Side-chain replacements in a nanobody against a Streptomyces protein

The target was a 4'-phosphopantetheinyl transferase domain-containing protein from Streptomyces.

Target sequence: MWPEASDISVRPGECHVWTARAVSVVEGLSALLDARERRVYESLTGAPVRAQYLTAHALLRTVLGGALDRDPASLVFAAGPHGKPYLPDSALEFSLSHSGDMVAVALAPDAPVGVDVQQVPEPSAELPLPVLSAGERAVYERVPASERAAAFASYWVRKEAVLKATGEGLRVDPSRLTVSAPGRPARLLGWRGRDEGGPRLPVRLHDVETGEGYRAAVALLGGPHRIVRRSR

Starting nanobody, numbered sequentially along the chain: QVQLVESGGGLVQAGGSLRLSCAASGFISSIRAMNWFRRAPGKEREFVAAIKKITGITFYTDSVQGRFTISRDHAKNTVSLQMNSLRPEDTAVYYCAALAWRPSKDYKYWGQGTRVTVSA

Predicted structure:
Amino acid sequence: MWPEASDISVRPGECHVWTARAVSVVEGLSALLDARERRVYESLTGAPVRAQYLTAHALLRTVLGGALDRDPASLVFAAGPHGKPYLPDSALEFSLSHSGDMVAVALAPDAPVGVDVQQVPEPSAELPLPVLSAGERAVYERVPASERAAAFASYWVRKEAVLKATGEGLRVDPSRLTVSAPGRPARLLGWRGRDEGGPRLPVRLHDVETGEGYRAAVALLGGPHRIVRRSR
Amino acid sequence: QVQLVESGGGLVQAGGSLRLSCAASGFISSIRAMNWFRRAPGKEREFVAAIKKITGITFYTDSVQGRFTISRDHAKNTVSLQMNSLRPEDTAVYYCAALAWRPSKDYKYWGQGTRVTVSA
């Protein structure tokens, strides 16, 4: 079910996470898109790609509209690096991710936030193993072969969530980050070269339950946050 | 509350450059982002650029991408907008804005504006 705006209240110290499946696209959602988004949507080929785009942007607008008590269609976004959405008239922190037919949105009113979702790769897929740190690689190589695709997805989303929360995305080689193993509570364990530059806030990292075939994580900068899973 | 003071506006020929500055004072610990907006004669105010306080991530409207650069000086609580390759269409009053978060409500603070005129 699509989130209802009346249920959206995010307090300091909370991080709320929504997920949605693109295969449940509802007619009329395209009316939530602005002109730029509609042009992108109309230029996409293939039903799955169109459904993913529509679901991601409609969900984001619905959630932000509810949290801000504003009409979702009235929100005006600007784009940042690699198309990252920015809301110029609000200080609300948010993050958007999608993979396969899954979309995730995270909101935190008081902290930079990053969310990442990843479809578990097919067992036969070539995995980009160089993104793992040396310590992560050693642990990964001991994972039974049947579990490796899922383990890799867990490492990937944990690292990506951190990089999104910090704003360092593609600027930082992911192998410089070390996160905890998939069977352990999610934590950032190390970051080679992180002390370059100014002061650093603590990084908090959490797994997000997504159901079969996906892995997801959320990261926040600063103090502890309670993760609130919202309705699907 | 937050006070914002802009400076650096003026008259410049097309192709030229200007650097706007915005100094923030008051309860600046609540600031999450510093924005520039502009209002051209006869038009609505529009977003130009932003920089996030904690992460330093920058955002730009399409028409200024590659020409304008927003930057900050943490020590001075100052945000600058370097405007290069200026065009007559950039003529506007430029406003500095601070986005601040407080429990239960967002706040936006505005400067008085600084005029930029780009002659053909």

All structures and binding effects described here were computed, not measured.

The first mutant carried D106L in the nanobody's CDR3, where Asp106 had hydrogen-bonded to target Ser90. It was predicted to bind much more weakly than the starting design, which remained the running best. The mutant could not be placed reliably on the target, but leucine's side chain cannot form hydrogen bonds, a plausible cause of the loss.

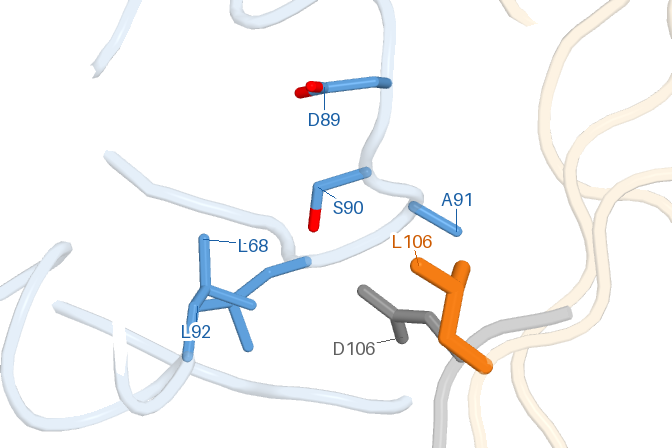
D106L near target Asp89, Ser90 and Ala91, with the old side chain in gray, the new one in orange and target residues in blue. The close-ups each come from a single predicted structure, whose polar contacts are dashed; some don't hold up in repeat predictions, and the text doesn't count them.

P103G replaced a CDR3 proline that only grazed target Pro12. This was expected to enhance affinity, and the mutant became the running best. Glycine made equally little contact, but binder Trp101 traded target Asp110 for Leu92, and binder Lys108 gained a salt bridge to target Asp89. A freer backbone probably let these neighbors settle more favorably.

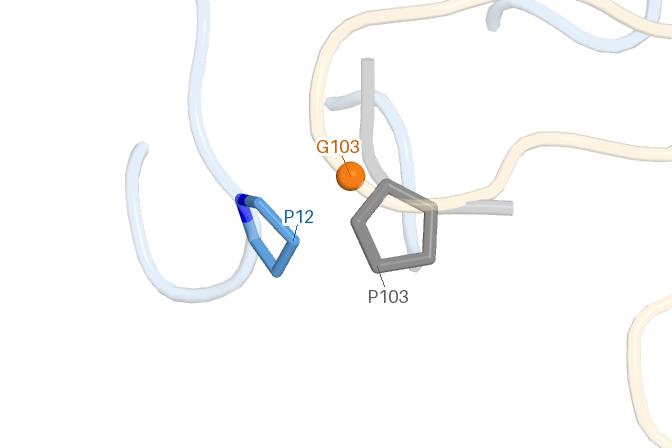
P103G beside target Pro12.

The next mutant combined A33G, N35H and T58I. In CDR1, Asn35 had hydrogen-bonded to target Tyr86 and the backbone of Pro88, while binder Ala33 and Thr58 brushed target Tyr86 and Pro81, respectively. The combination was expected to be a much weaker binder. Histidine kept the hydrogen bonds, so its extra bulk or a loosening of the loop by glycine may have been responsible.

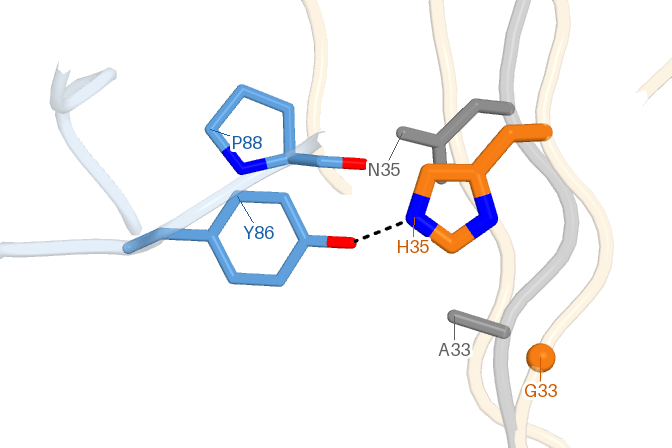
N35H and A33G with target Tyr86 and Pro88.

S104G removed a CDR3 side chain that had no lasting contact with the target. Predicted binding was essentially unchanged, and the running best kept its serine. Glycine did not engage the target either.

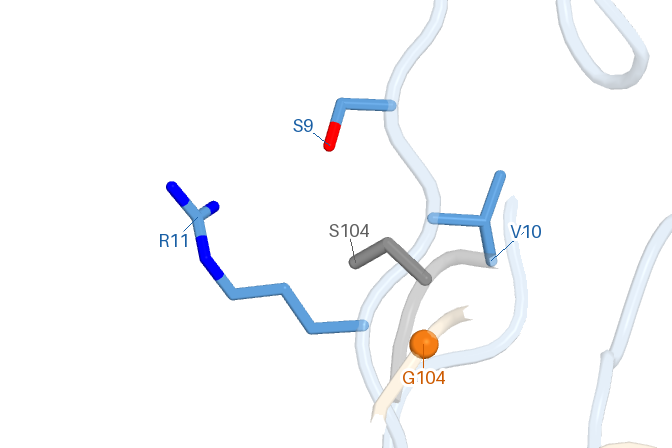
S104G near target Ser9, Val10 and Arg11.

K53R and I57N in CDR2 came with the reversion G103P. Binder Lys53 had no stable partner, Ile57 rested on target Gly167, and Gly103 skimmed target Pro12. By the model, this mutant was far less likely to bind. Those contacts changed little, but binder Trp101 left target Leu92 for Pro12 and Asp110. Restoring proline seemed to undo the earlier shift, although the CDR2 replacements may have added to the cost.

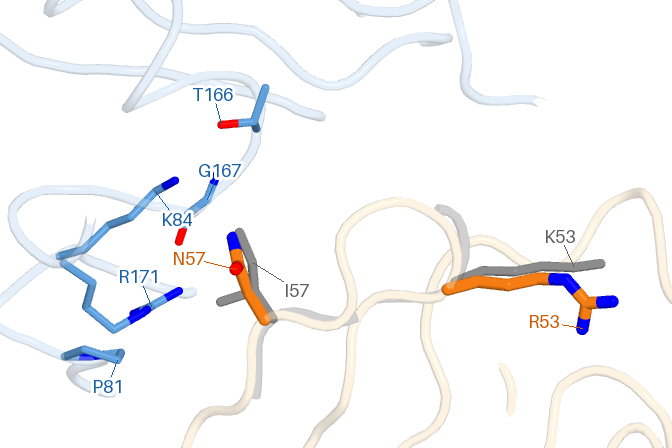
I57N and K53R near target Pro81, Thr166 and Gly167.

N35K changed only the CDR1 asparagine that bonded to target Tyr86 and Pro88. It was expected to reduce affinity sharply. Lysine kept the bond to Tyr86 and reached the target backbone at Leu87, Pro88 and Ser90, while binder Lys108 ended up near the similarly charged target Arg70. That repulsion, or the cost of burying a charge, may have outweighed the added hydrogen bonds.

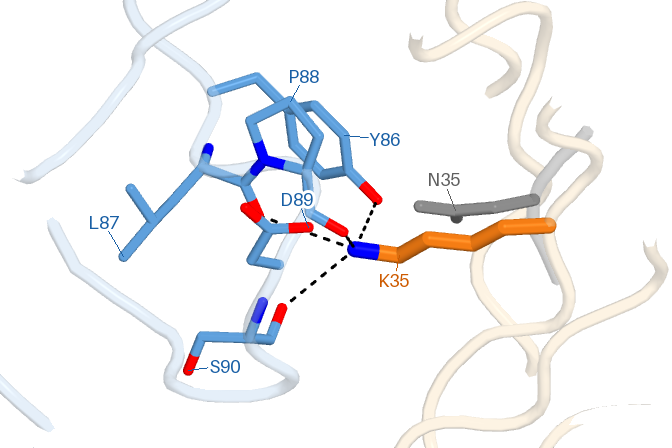
N35K against the target stretch from Tyr86 to Ser90.

R32K, T55Q and L99K spanned all three CDRs. Binder Arg32 had touched target Ala91 and Asp110, Thr55 target Pro112 and Thr166, and Leu99 target Ser90 and Ala91. The mutant was predicted to bind more weakly. Each new residue added hydrogen bonding to the target backbone, with Lys99 reaching the same groups that Lys35 had. Stripping water from a lysine there may again have been costly, though its effect was not isolated.

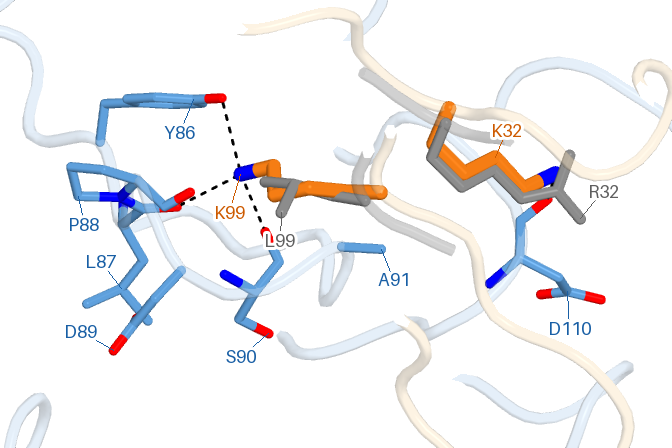
L99K and R32K with target Tyr86 to Ala91 and Asp110.

L99A shortened the CDR3 leucine lying against target Ser90 and Ala91. The result was expected to be a weaker binder. Alanine reached only Ala91, and binder Lys108 lost its salt bridge to target Asp89, suggesting that this target loop needed a larger side chain to cover it.

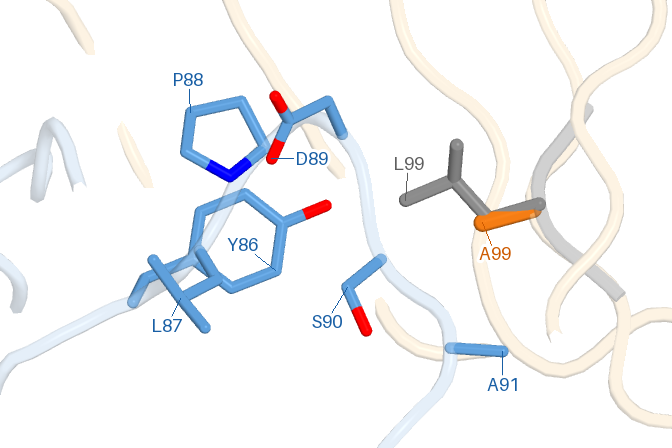
L99A beside target Asp89, Ser90 and Ala91.

Another mutant joined R32L, F59W and S104E. Binder Arg32 had contacted target Ala91 and Asp110, Phe59 in CDR2 lay on target Gly80, Lys84 and Tyr86, and binder Ser104 was unengaged. It was predicted to bind far more weakly. Glu104 formed a salt bridge with target Arg11, but Trp59 exchanged target Lys84 for Pro81, and CDR2 lost touch with target Thr166 and Gly167. The larger ring may have displaced that loop, though any of the replacements could have contributed.

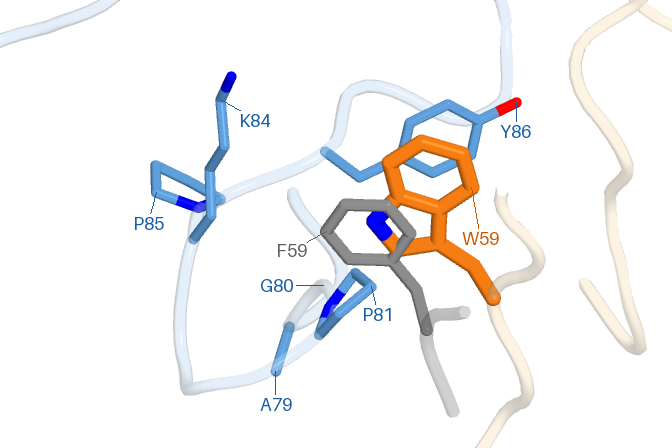
F59W among target Gly80, Pro81, Lys84 and Tyr86.

K52N replaced the CDR2 lysine that leaned on target Tyr86 and formed a salt bridge with Glu93, both on target strands. The model made this mutant much less likely to bind. Asparagine managed only a hydrogen bond to Glu93, and binder Ile54 and Thr55 lost target Leu201 and Thr166, respectively. The position appeared to need both reach and positive charge.

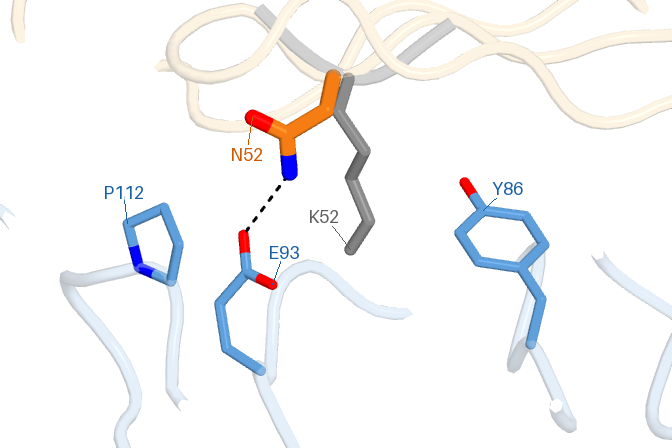
K52N with target Tyr86, Glu93 and Pro112.

I57R, L99S and S104G altered the isoleucine on target Gly167, the leucine on target Ser90 and Ala91, and the free CDR3 serine. Together they were expected to reduce affinity greatly. Ser99 bonded to the backbone of target Pro88, but the salt bridge from binder Lys108 to target Asp89 disappeared, as with L99A. A small residue at 99 was therefore one suspect, and the new charge at 57 another.

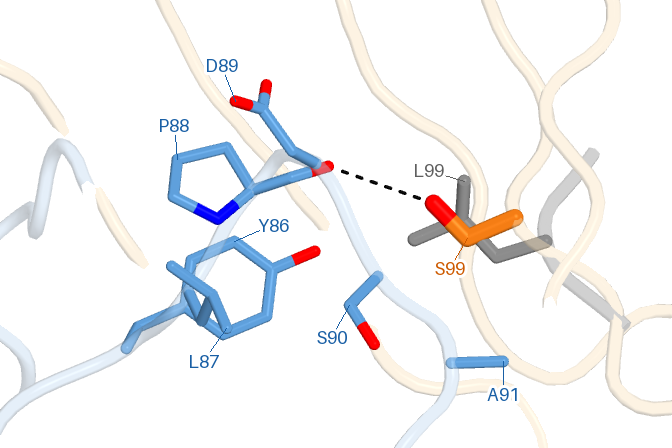
L99S near target Pro88, Asp89, Ser90 and Ala91.

T55S, L99F and D106E were made on a running best that still carried only P103G. Binder Thr55 had touched target Pro112 and Thr166, Leu99 covered target Ser90 and Ala91, and Asp106 hydrogen-bonded to that same pair. This mutant was predicted to bind more tightly and became the running best. Glu106 kept those bonds while reaching target Leu68 and forming a salt bridge with target Arg70. Phe99 extended over target Asp89, whereas Ser55 retained only Pro112. The longer acid and broader ring were the likely contributors, but their effects could not be separated.

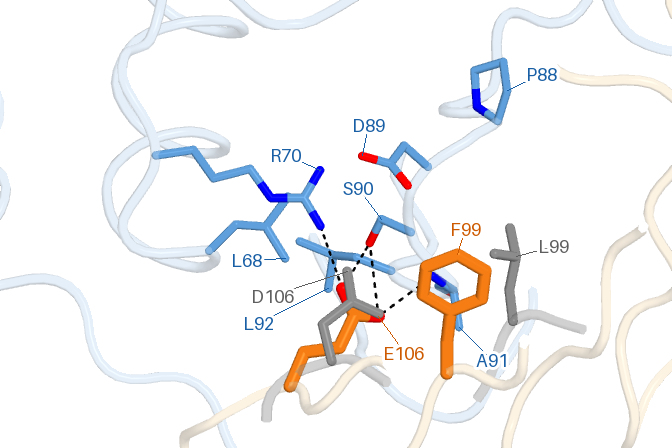
D106E and L99F with target Leu68, Arg70 and Asp89 to Leu92.

R32H replaced the CDR1 arginine, which by then rested only on target Asp110. The mutant was expected to be a far weaker binder. Histidine still touched Asp110, and binder Ser104 lost its packing against target Ser9, modest changes that did not explain so large an effect.

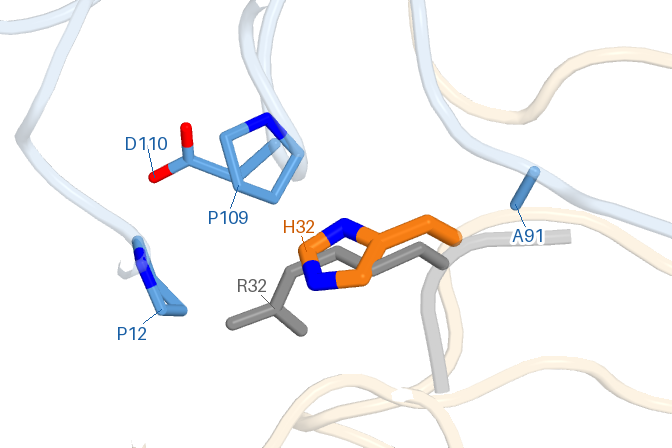
R32H near target Ala91, Pro109 and Asp110.

R32S, F59P and F99Y came next. Binder Arg32 had met target Asp110, Phe59 target Gly80, Pro81 and Tyr86, and Phe99 target Asp89 through Ala91. By the model, the mutant was less likely to bind. Tyr99 added a hydrogen bond to Asp89, but Ser32 lost Asp110 and Pro59 held only Tyr86. The lost packing may have outweighed the new bond.

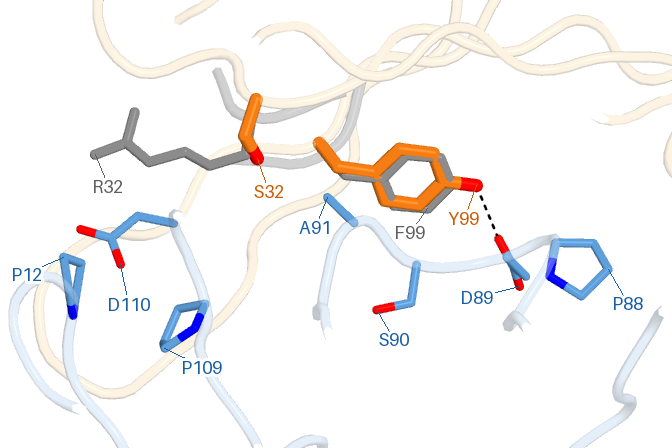
F99Y and R32S with target Asp89, Ala91 and Asp110.

N35F, G103T and S104H were then combined. Binder Asn35 had bonded to the backbone of target Pro88, Gly103 lightly touched target Val10 through Pro12, and Ser104 by then bonded to target Ser9 and lay against Arg11. The replacements were expected to reduce affinity. Neither Phe35 nor His104 kept its predecessor's hydrogen bond, and the salt bridges to target Arg70 and Asp89 vanished. These polar losses probably mattered, though no single replacement could be blamed.

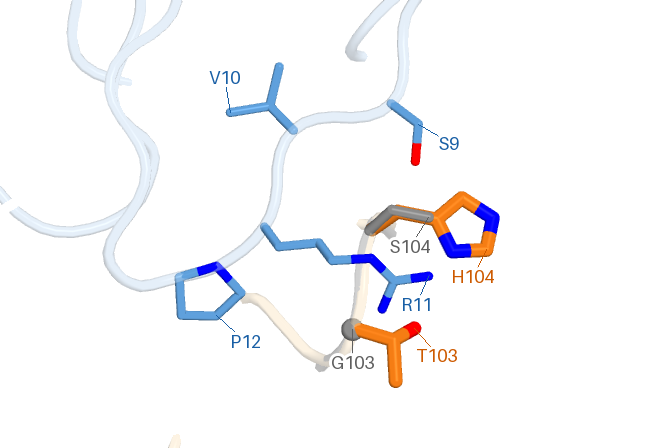
S104H and G103T along target Ser9 to Pro12.

R32V, K52R and Y107K changed the arginine on target Asp110, the lysine bound to target Glu93 and the backbone of Ala91, and a CDR3 tyrosine with no consistent partner. The mutant was expected to be a stronger binder and became the running best. Val32 still touched Asp110, Arg52 kept the Glu93 salt bridge and lay against Ala91, and Lys107 stayed unengaged. Binder Trp101 gained target Val10, and binder Glu106 bonded to the backbone of target Leu92. CDR3 may have seated better, but which replacement caused that was unclear.

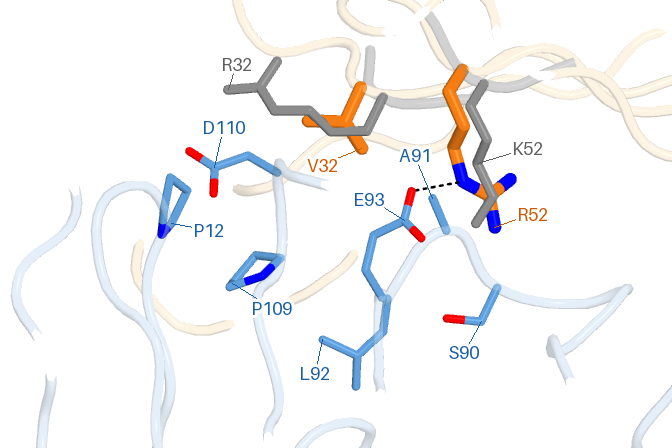
K52R and R32V with target Ala91, Glu93 and Asp110.

That mutant was the best overall and was predicted to bind much more tightly than the starting nanobody, in a confidently modelled complex. It carried R32V, K52R, T55S, L99F, P103G, D106E and Y107K.

Final sequence: QVQLVESGGGLVQAGGSLRLSCAASGFISSIVAMNWFRRAPGKEREFVAAIRKISGITFYTDSVQGRFTISRDHAKNTVSLQMNSLRPEDTAVYYCAAFAWRGSKEKKYWGQGTRVTVSA

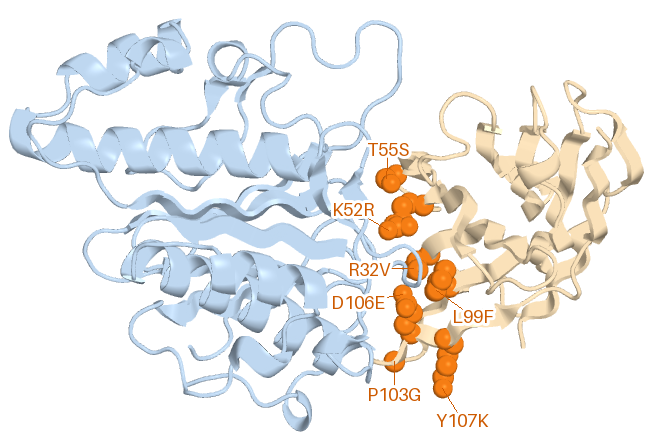
The final complex, with the target in pale blue, the binder in pale orange and side chains that differ from the start as orange spheres.

The predictions favored a binder that covered the target from Tyr86 to Glu93 and paired with the charges around that stretch. On the binder, this meant a long positive side chain at 52 for target Glu93, an acid at 106 for target Ser90, ideally long enough to reach Arg70, and Lys108 for target Asp89. Packing came from a large nonpolar residue at 99, Phe47 and Phe59 on target Tyr86, and Trp101 against target Val10, Pro12, Leu92 and Pro109, apparently helped by glycine at binder position 103.

The predictions also favored keeping the compact, neutral Asn35, since every mutant with a larger residue there fared worse. They disfavored leucine at 106, asparagine at 52, histidine at 32, small residues at 99, and lysines pressed against the target backbone around Pro88. Extra hydrogen bonds alone were a poor guide to predicted affinity.